The target is a DUF302 domain-containing protein from Rhodocyclales.

Target sequence: MEHRIESSQAQAEICFQFEAFAQRLGFTVLAVHDLGESMLRRGRAFDEAGVVYSLVSWPVVDVLLEHDPALVSCLPWRFAVYTRAGVSWLSFQPLQVPADTPPRLQGLLATVEEKLLQLADGLR

Starting nanobody, numbered sequentially along the chain: QVQLAETGGGLVQPGGARTLSCAASESLDGIIFMGWYRQAPGKPRELVAEIEGDGRLHYGDSLKGRFTISRDNAANTVNLQMNNLAPEDTALYYCNAFVDRDDQFYLYWGQGTQVTVSS

Modelled complex:
Amino acid sequence: MEHRIESSQAQAEICFQFEAFAQRLGFTVLAVHDLGESMLRRGRAFDEAGVVYSLVSWPVVDVLLEHDPALVSCLPWRFAVYTRAGVSWLSFQPLQVPADTPPRLQGLLATVEEKLLQLADGLR
Amino acid sequence: QVQLAETGGGLVQPGGARTLSCAASESLDGIIFMGWYRQAPGKPRELVAEIEGDGRLHYGDSLKGRFTISRDNAANTVNLQMNNLAPEDTALYYCNAFVDRDDQFYLYWGQGTQVTVSS
């Protein structure tokens, strides 16, 4: 289930803080995709900000790939920081894994989802 | 830094029994799971047994009640009781622990202890 959380901070300030907050919760930022800027560079009128972070938790990745290397196709986690009508928003989805993924790994992924909620809460 | 130390490996006769023990160098809080894996020569590493922080147990499919995992919280150890050992159980046995502490995930592995079942 996607999570969407309103923030009182300016989107640029959230982005400035993002990597430090993610690192404190054990996430590594692998990539930053500024899609809002990309829209403008394509010549499209776009008055909102839209940034997507690709994240991993390396210990969790180790466990998932030890179980099944094919789970690499489900990685990384994505976390968006964007604006809508001048209001800053944070959004992310839990990792989408096959339904036959063992319950012990699904439980671990639920714990990661809780940490992503903590990340969003710290950036509100 | 937490370290895991396995003991109890060695040479054993077919049909014999062994208890492997894994001790953590300090008390672990936030345990998500602890467990045992094994790797035989030329084979991928496989789950043997795992105990979750809430006490739920998981066993690898090929072990069929011959192996029992338990945890002693007071001693910071996880033990693997292995019964009716056969040559196919010959492997390097690794302990691991996955914990959530200080808002971080950690995965620890031991160095492994060899169990050899002579034919």

Every structure and outcome here is a computed prediction, and none comes from measurement.

## Mutant 1

In the binder's CDR3 loop, Asp103 touches target Leu25 and makes a backbone hydrogen bond to target Lys115, while Phe105 rests on target Pro59, Val60, Thr111, Val112 and Lys115. Is the binder improved by Asp103Glu + Phe105Thr?

It appears not; predicted binding worsens greatly, and no reliable complex emerges. Threonine may cover the ring's patch poorly, but either mutation could be responsible. The starting design remains the incumbent, the best so far on which each mutant is built.

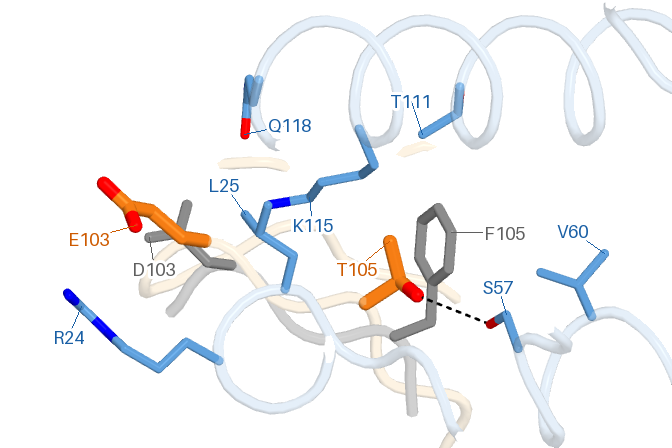
Asp103Glu + Phe105Thr, with old side chains in gray, new ones in orange and target residues, including Leu25, Val60 and Lys115, in blue. These views use one predicted model apiece and draw its polar contacts as dashes; some don't hold up in repeat predictions, and the text doesn't count them.

## Mutant 2

Binder Glu50, in CDR2, lies against target Arg104 and forms a salt bridge with it. After Glu50Asp, does the binder attach better?

No, it is predicted to attach about as before, so the incumbent stays. Aspartate keeps both interactions, suggesting that a shorter acid can still reach the flexible arginine.

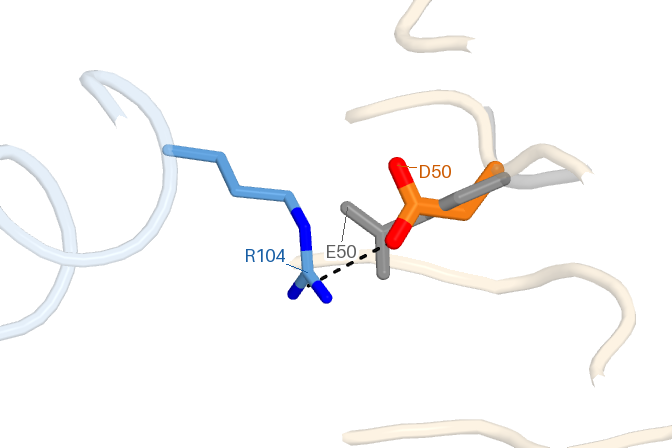
Glu50Asp beside target Arg104.

## Mutant 3

Binder Phe105 spans the target patch running from Pro59 and Val60 to Thr111, Val112 and Lys115. What is the expected outcome of Phe105Gln?

Probably unchanged binding, and the mutation is not kept. Glutamine gives up the ring's packing but hydrogen-bonds to target Thr111, which may offset the loss.

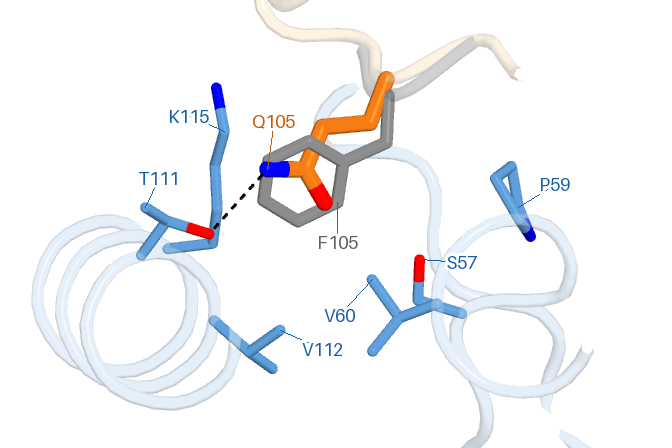
Phe105Gln among target Pro59, Val60, Thr111, Val112 and Lys115.

## Mutant 4

Binder Leu107, in CDR3, leans on target Val63, near the patch under binder Phe105. Is Phe105Gln + Leu107Ile favourable or unfavourable for binding?

Strongly unfavourable in the prediction, which finds no dependable placement for the binder. Since Phe105Gln alone is neutral, Leu107Ile is implicated, at least in this pairing. Isoleucine branches closer to the backbone and may fit poorly against the target helix.

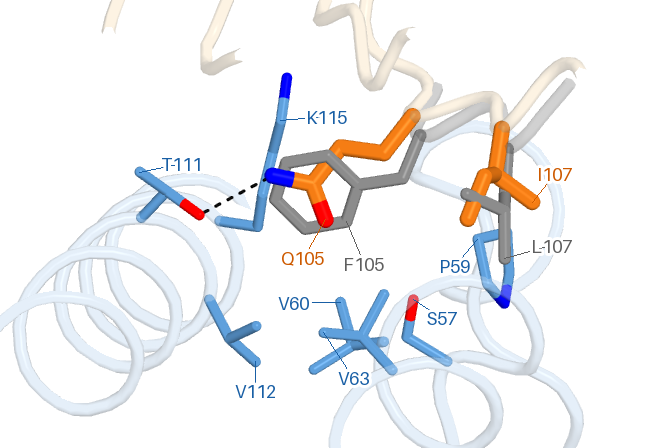
Phe105Gln + Leu107Ile with target Pro59, Val63 and Thr111.

## Mutant 5

In the binder's CDR3, Asp102 has no consistent partner and Tyr106 only grazes target Pro59. Does Asp102Val + Tyr106Trp improve the binder?

It appears not; predicted binding hardly changes, and neither mutation is kept. Binder Val102 brushes target Arg24, Trp106 still just reaches target Pro59, and binder Gln104 gains contact with target Gly26. The added hydrophobic surface probably lies too far out to be usefully buried.

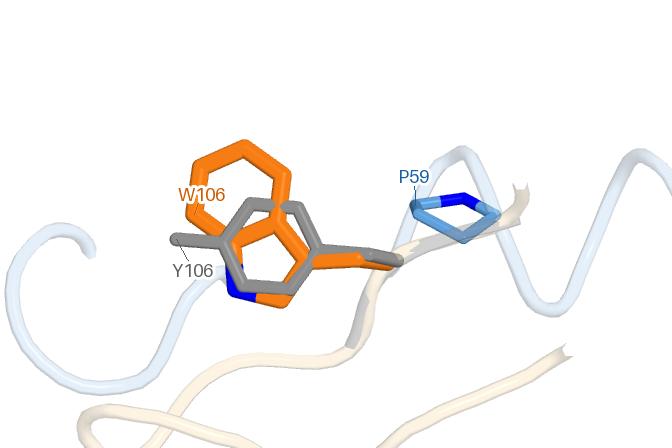
Tyr106Trp near target Pro59.

## Mutant 6

The ring of binder Phe105 covers a largely nonpolar surface that includes target Pro59, Val60 and Val112. Does the binder attach better after Phe105Glu?

No, it is predicted to attach far less well, with no convincing bound arrangement. Similarly sized glutamine is tolerated, so charge is the likely problem. A carboxylate is costly to strip of water, and nearby target Lys115 apparently does not compensate.

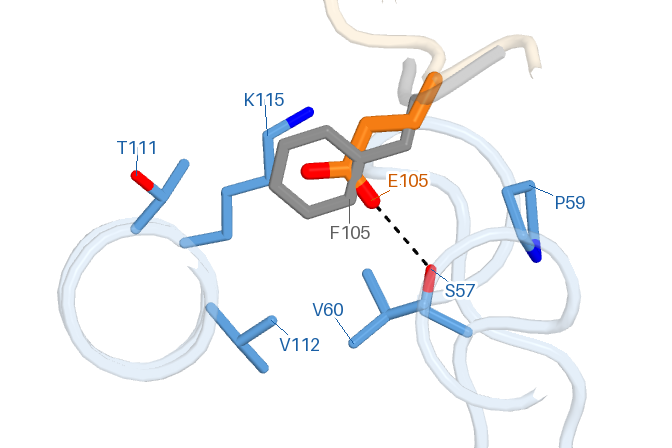
Phe105Glu facing target Pro59, Val60, Val112 and Lys115.

## Mutant 7

Binder Asp103 contacts target Leu25 and Lys115, and its CDR3 neighbour Gln104 hydrogen-bonds to the backbone of target Gln23 and Arg24. What outcome is expected from Asp103Ser + Gln104Arg?

Probably improved binding, and this mutant becomes the incumbent. Binder Ser103 loses the packing against target Leu25 but keeps the backbone hydrogen bond to target Lys115. Binder Arg104 bonds to the backbone of target Gln23 and lies over target Gly26. Arginine's reach and hydrogen-bond donors may suit the exposed backbone at this helix end, though the two mutations cannot be credited separately.

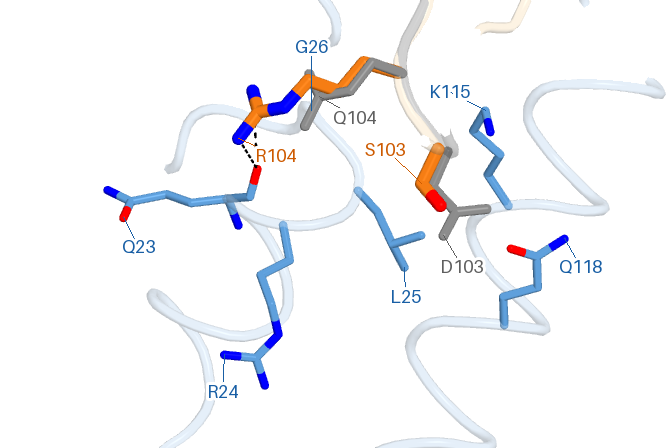
Asp103Ser + Gln104Arg with target Gln23, Arg24, Leu25, Gly26 and Lys115.

## Mutant 8

Binder Ser103 now holds the backbone bond to target Lys115, and binder Arg104 meets target Gln23 and Gly26. Is Ser103Gly + Arg104Lys favourable or unfavourable?

Neither; it looks neutral in the prediction, so the incumbent stands. Glycine preserves the backbone bond, which needs no side chain. Lysine loses the bond to target Gln23 but lies along target Arg24 and Gly26, so another long, positive residue seems able to serve.

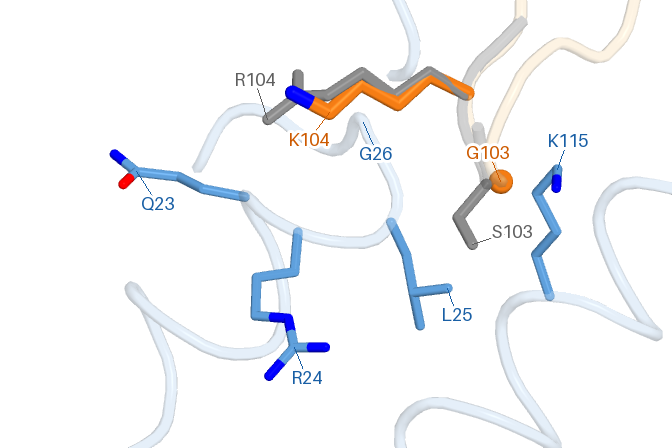
Ser103Gly + Arg104Lys near target Gln23, Arg24, Gly26 and Lys115.

## Mutant 9

Binder Ile32, in CDR1, skims target Leu108, while binder Leu107 sits against target Pro59 and Val63. Is the binder improved by Ile32Asn + Leu107Tyr?

It appears not; modelled binding falls sharply, and the binder cannot be placed with confidence. Tyrosine may be too bulky for the leucine's site, although a polar residue at position 32 could also unsettle CDR1.

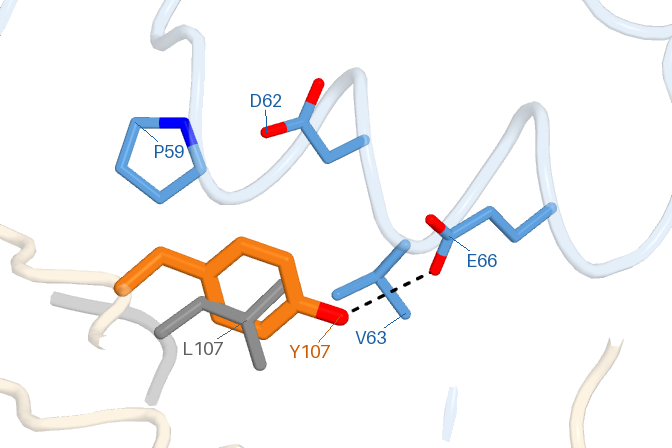
Leu107Tyr beside target Pro59, Asp62, Val63 and Glu66.

## Mutant 10

Binder His58, in CDR2, presses against target Arg104, and binder Ser103 makes its backbone bond to target Lys115. After His58Thr + Ser103Gly, does the binder attach better?

No, it is expected to attach less well. The backbone bond survives and binder Phe105 gains contact with target Leu108, but Thr58 scarcely reaches the target arginine. Glycine at 103 is tolerated in mutant 8, so losing the flat histidine ring is the likelier cause, though it is not tested alone.

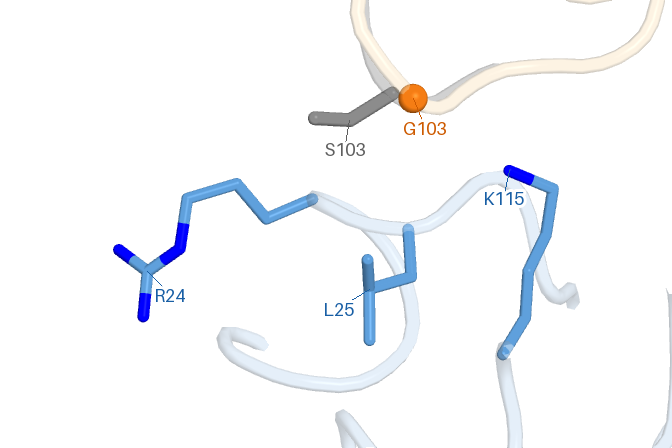
Ser103Gly with target Arg24, Leu25 and Lys115.

## Mutant 11

Binder Tyr106 lightly touches target Pro59, and binder Leu107 bridges target Pro59 and Val63. What is the expected outcome of Tyr106Asp + Leu107Ile?

Probably much diminished binding. Binder Asp106 stays marginal, and Ile107 keeps target Pro59 but loses Val63. New contacts from binder Phe33 and Phe105 to target Leu108 do not rescue it. As in mutant 4, leucine's shape seems to matter, although the added charge may contribute.

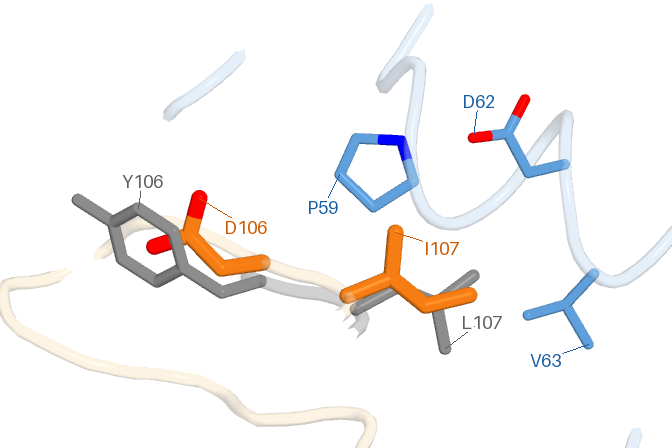
Tyr106Asp + Leu107Ile against target Pro59, Asp62 and Val63.

## Mutant 12

Binder Glu50 pairs with target Arg104, while binder Tyr106 sits at the fringe by target Pro59. Is Glu50Asp + Tyr106Gln favourable or unfavourable?

Unfavourable, by prediction. The salt bridge persists and Gln106 remains peripheral, but other contacts shift. Binder Phe33 now meets target Arg104 and Leu108, binder Tyr37 hydrogen-bonds to that arginine, and binder Phe33 and Leu107 both leave target Val63. Uncovering this valine may explain the decline. Glu50Asp alone is neutral in the starting design, which points to Tyr106Gln or the combination.

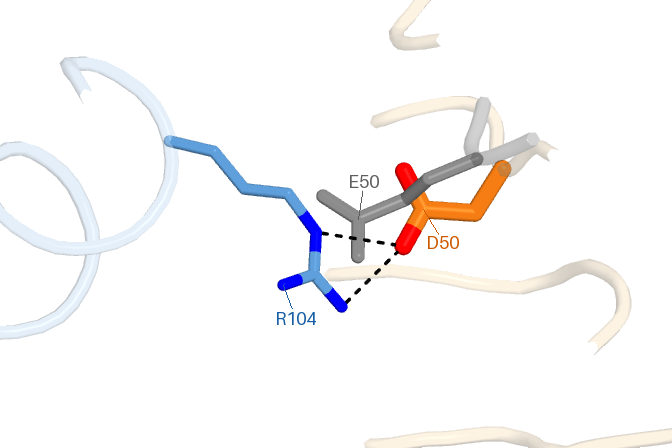
Glu50Asp next to target Arg104.

## Mutant 13

Binder Asp100, in CDR3, forms a salt bridge with target Lys115. Does Asp100Tyr improve the binder?

It appears not; computed binding is far worse, with no trustworthy complex. Tyrosine removes the lysine's charge partner and adds a large ring, so lost attraction, crowding or both are plausible causes.

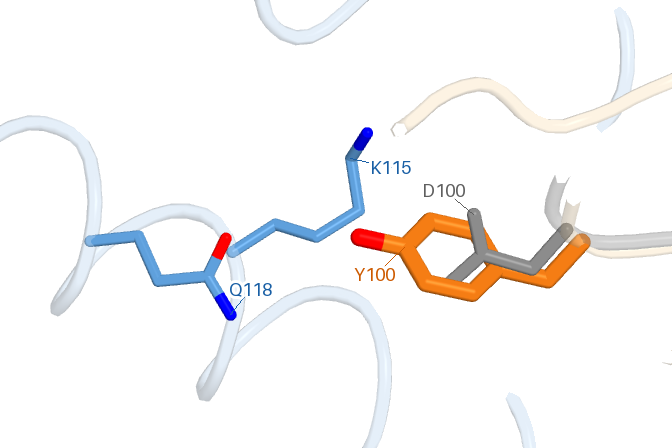
Asp100Tyr near target Lys115 and Gln118.

## Mutant 14

Binder Arg56, in CDR2, makes no lasting target contact, whereas Phe98, in CDR3, touches target Pro59, Val60, Val63 and Leu108. Does the binder attach better after Arg56Thr + Phe98Met?

Yes, it is predicted to attach better, and both mutations join the incumbent. Binder Thr56 also lacks a steady partner, and Met98 rests on just target Pro59 and Val60. The contacts alone do not explain the gain. Flexible methionine may fit more easily, or removing a positive charge may help CDR2 approach target Arg104.

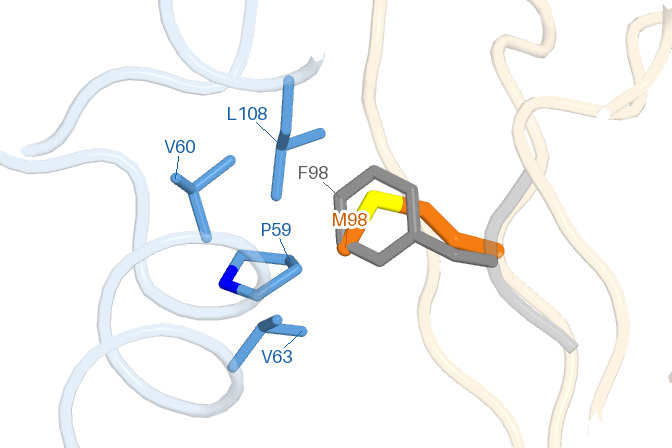
Phe98Met among target Pro59, Val60, Val63 and Leu108.

## Mutant 15

Binder Phe33, in CDR1, covers target Val63, and binder Glu52, in CDR2, just reaches target Arg104. What outcome is expected from Phe33Gln + Glu52Val?

Probably greatly diminished binding, as no well-defined complex is predicted. The pair removes a nonpolar partner for the valine and a negative charge near the arginine, and either loss could matter.

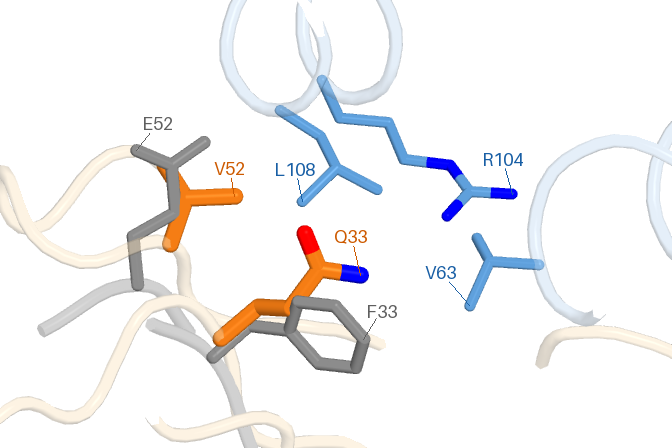
Phe33Gln + Glu52Val with target Val63, Arg104 and Leu108.

## Mutant 16

Binder Arg104 bonds to the backbone of target Gln23 and lies along target Arg24 and Gly26. Binder Leu107 covers target Pro59 and Val63. Is Arg104Gly + Leu107Asn favourable or unfavourable?

It is predicted to be very unfavourable. Both new residues make only glancing contacts. Binder Ser103 loses its bond to target Lys115, and framework residues Arg45 and Leu47 lose their packing against target Glu66 and Arg104, respectively. New contacts from binder Ile32, Glu50 and Met98 do not compensate. Weakening two CDR3 anchors together probably shifts the whole interface.

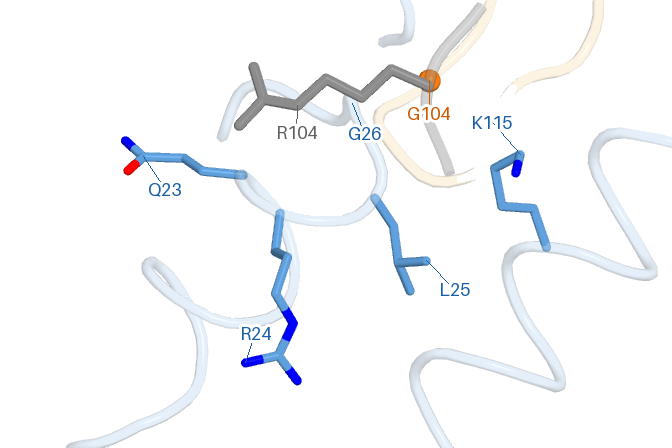
Binder Arg104Gly near target Gln23, Arg24, Leu25, Gly26 and Lys115.

## Mutant 17

Binder Asp100 and Ser103 both hold target Lys115, through a salt bridge and a backbone hydrogen bond respectively. Is the binder improved by Asp100Asn + Ser103Lys?

It appears not; predicted binding deteriorates severely, leaving the binder's position uncertain. Neutralising the acid while adding a positive charge probably makes this loop inhospitable to the target lysine, in keeping with the result for Asp100Tyr.

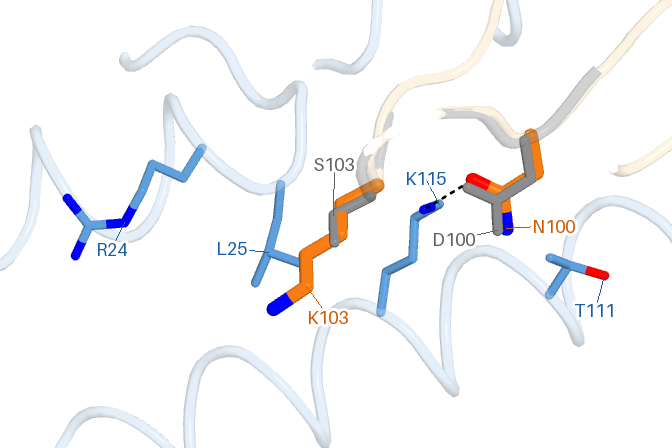
Asp100Asn + Ser103Lys around target Leu25, Thr111 and Lys115.

## Mutant 18

Binder Phe105 still contacts target Pro59, Val60, Thr111, Val112 and Lys115. After Phe105Leu, does the binder attach better?

Yes, it is expected to attach better, and this mutant becomes the incumbent. Leucine keeps only target Thr111 and Lys115, while binder Met98 gains contact with target Leu108. A smaller, still nonpolar side chain may let the loop settle more comfortably. As the glutamine result also suggests, the aromatic ring is dispensable.

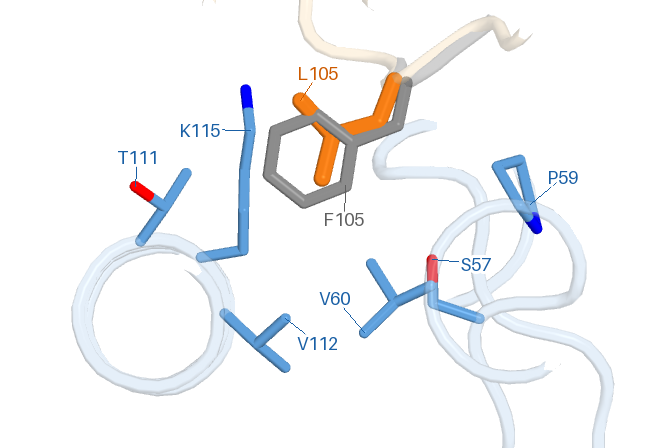
Phe105Leu among target Pro59, Val60, Thr111, Val112 and Lys115.

## What the predictions favour

The best design carries Arg56Thr + Phe98Met + Asp103Ser + Gln104Arg + Phe105Leu and is predicted to bind far better than the start, with a confidently modelled interface.

Final sequence: QVQLAETGGGLVQPGGARTLSCAASESLDGIIFMGWYRQAPGKPRELVAEIEGDGTLHYGDSLKGRFTISRDNAANTVNLQMNNLAPEDTALYYCNAMVDRDSRLYLYWGQGTQVTVSS

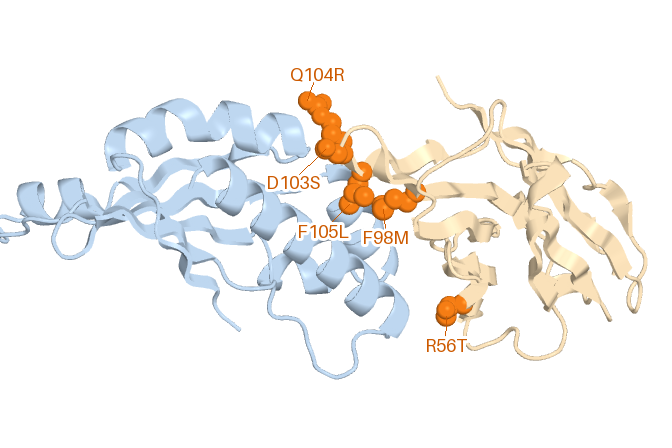
The whole final complex, with the target in pale blue, the binder in pale orange and side chains that differ from the start as orange spheres.

The predictions favour a nonpolar centre where fit matters more than size. Binder Phe33 and Leu107 cover target Val63, binder Met98 meets target Pro59 and Leu108, and binder Leu105 lies against target Thr111 and Lys115.

Around this centre they favour complementary charges: binder Asp100 with target Lys115, binder Arg45 with target Glu66, and an acid at binder position 50 with target Arg104, which binder Leu47 and His58 also touch. A small residue at binder position 103 together with a long, positive one at 104 suits the edge between target Lys115 and the stretch from Gln23 to Gly26.

The clearest things to avoid in the binder are a negative charge at 105 and loss of the acid at 100. Every mutant replacing Leu107 also fares far worse, though each carries a second mutation. Paired mutations give more tentative warnings against replacing Phe33 or His58, or giving up the aromatic ring at 106.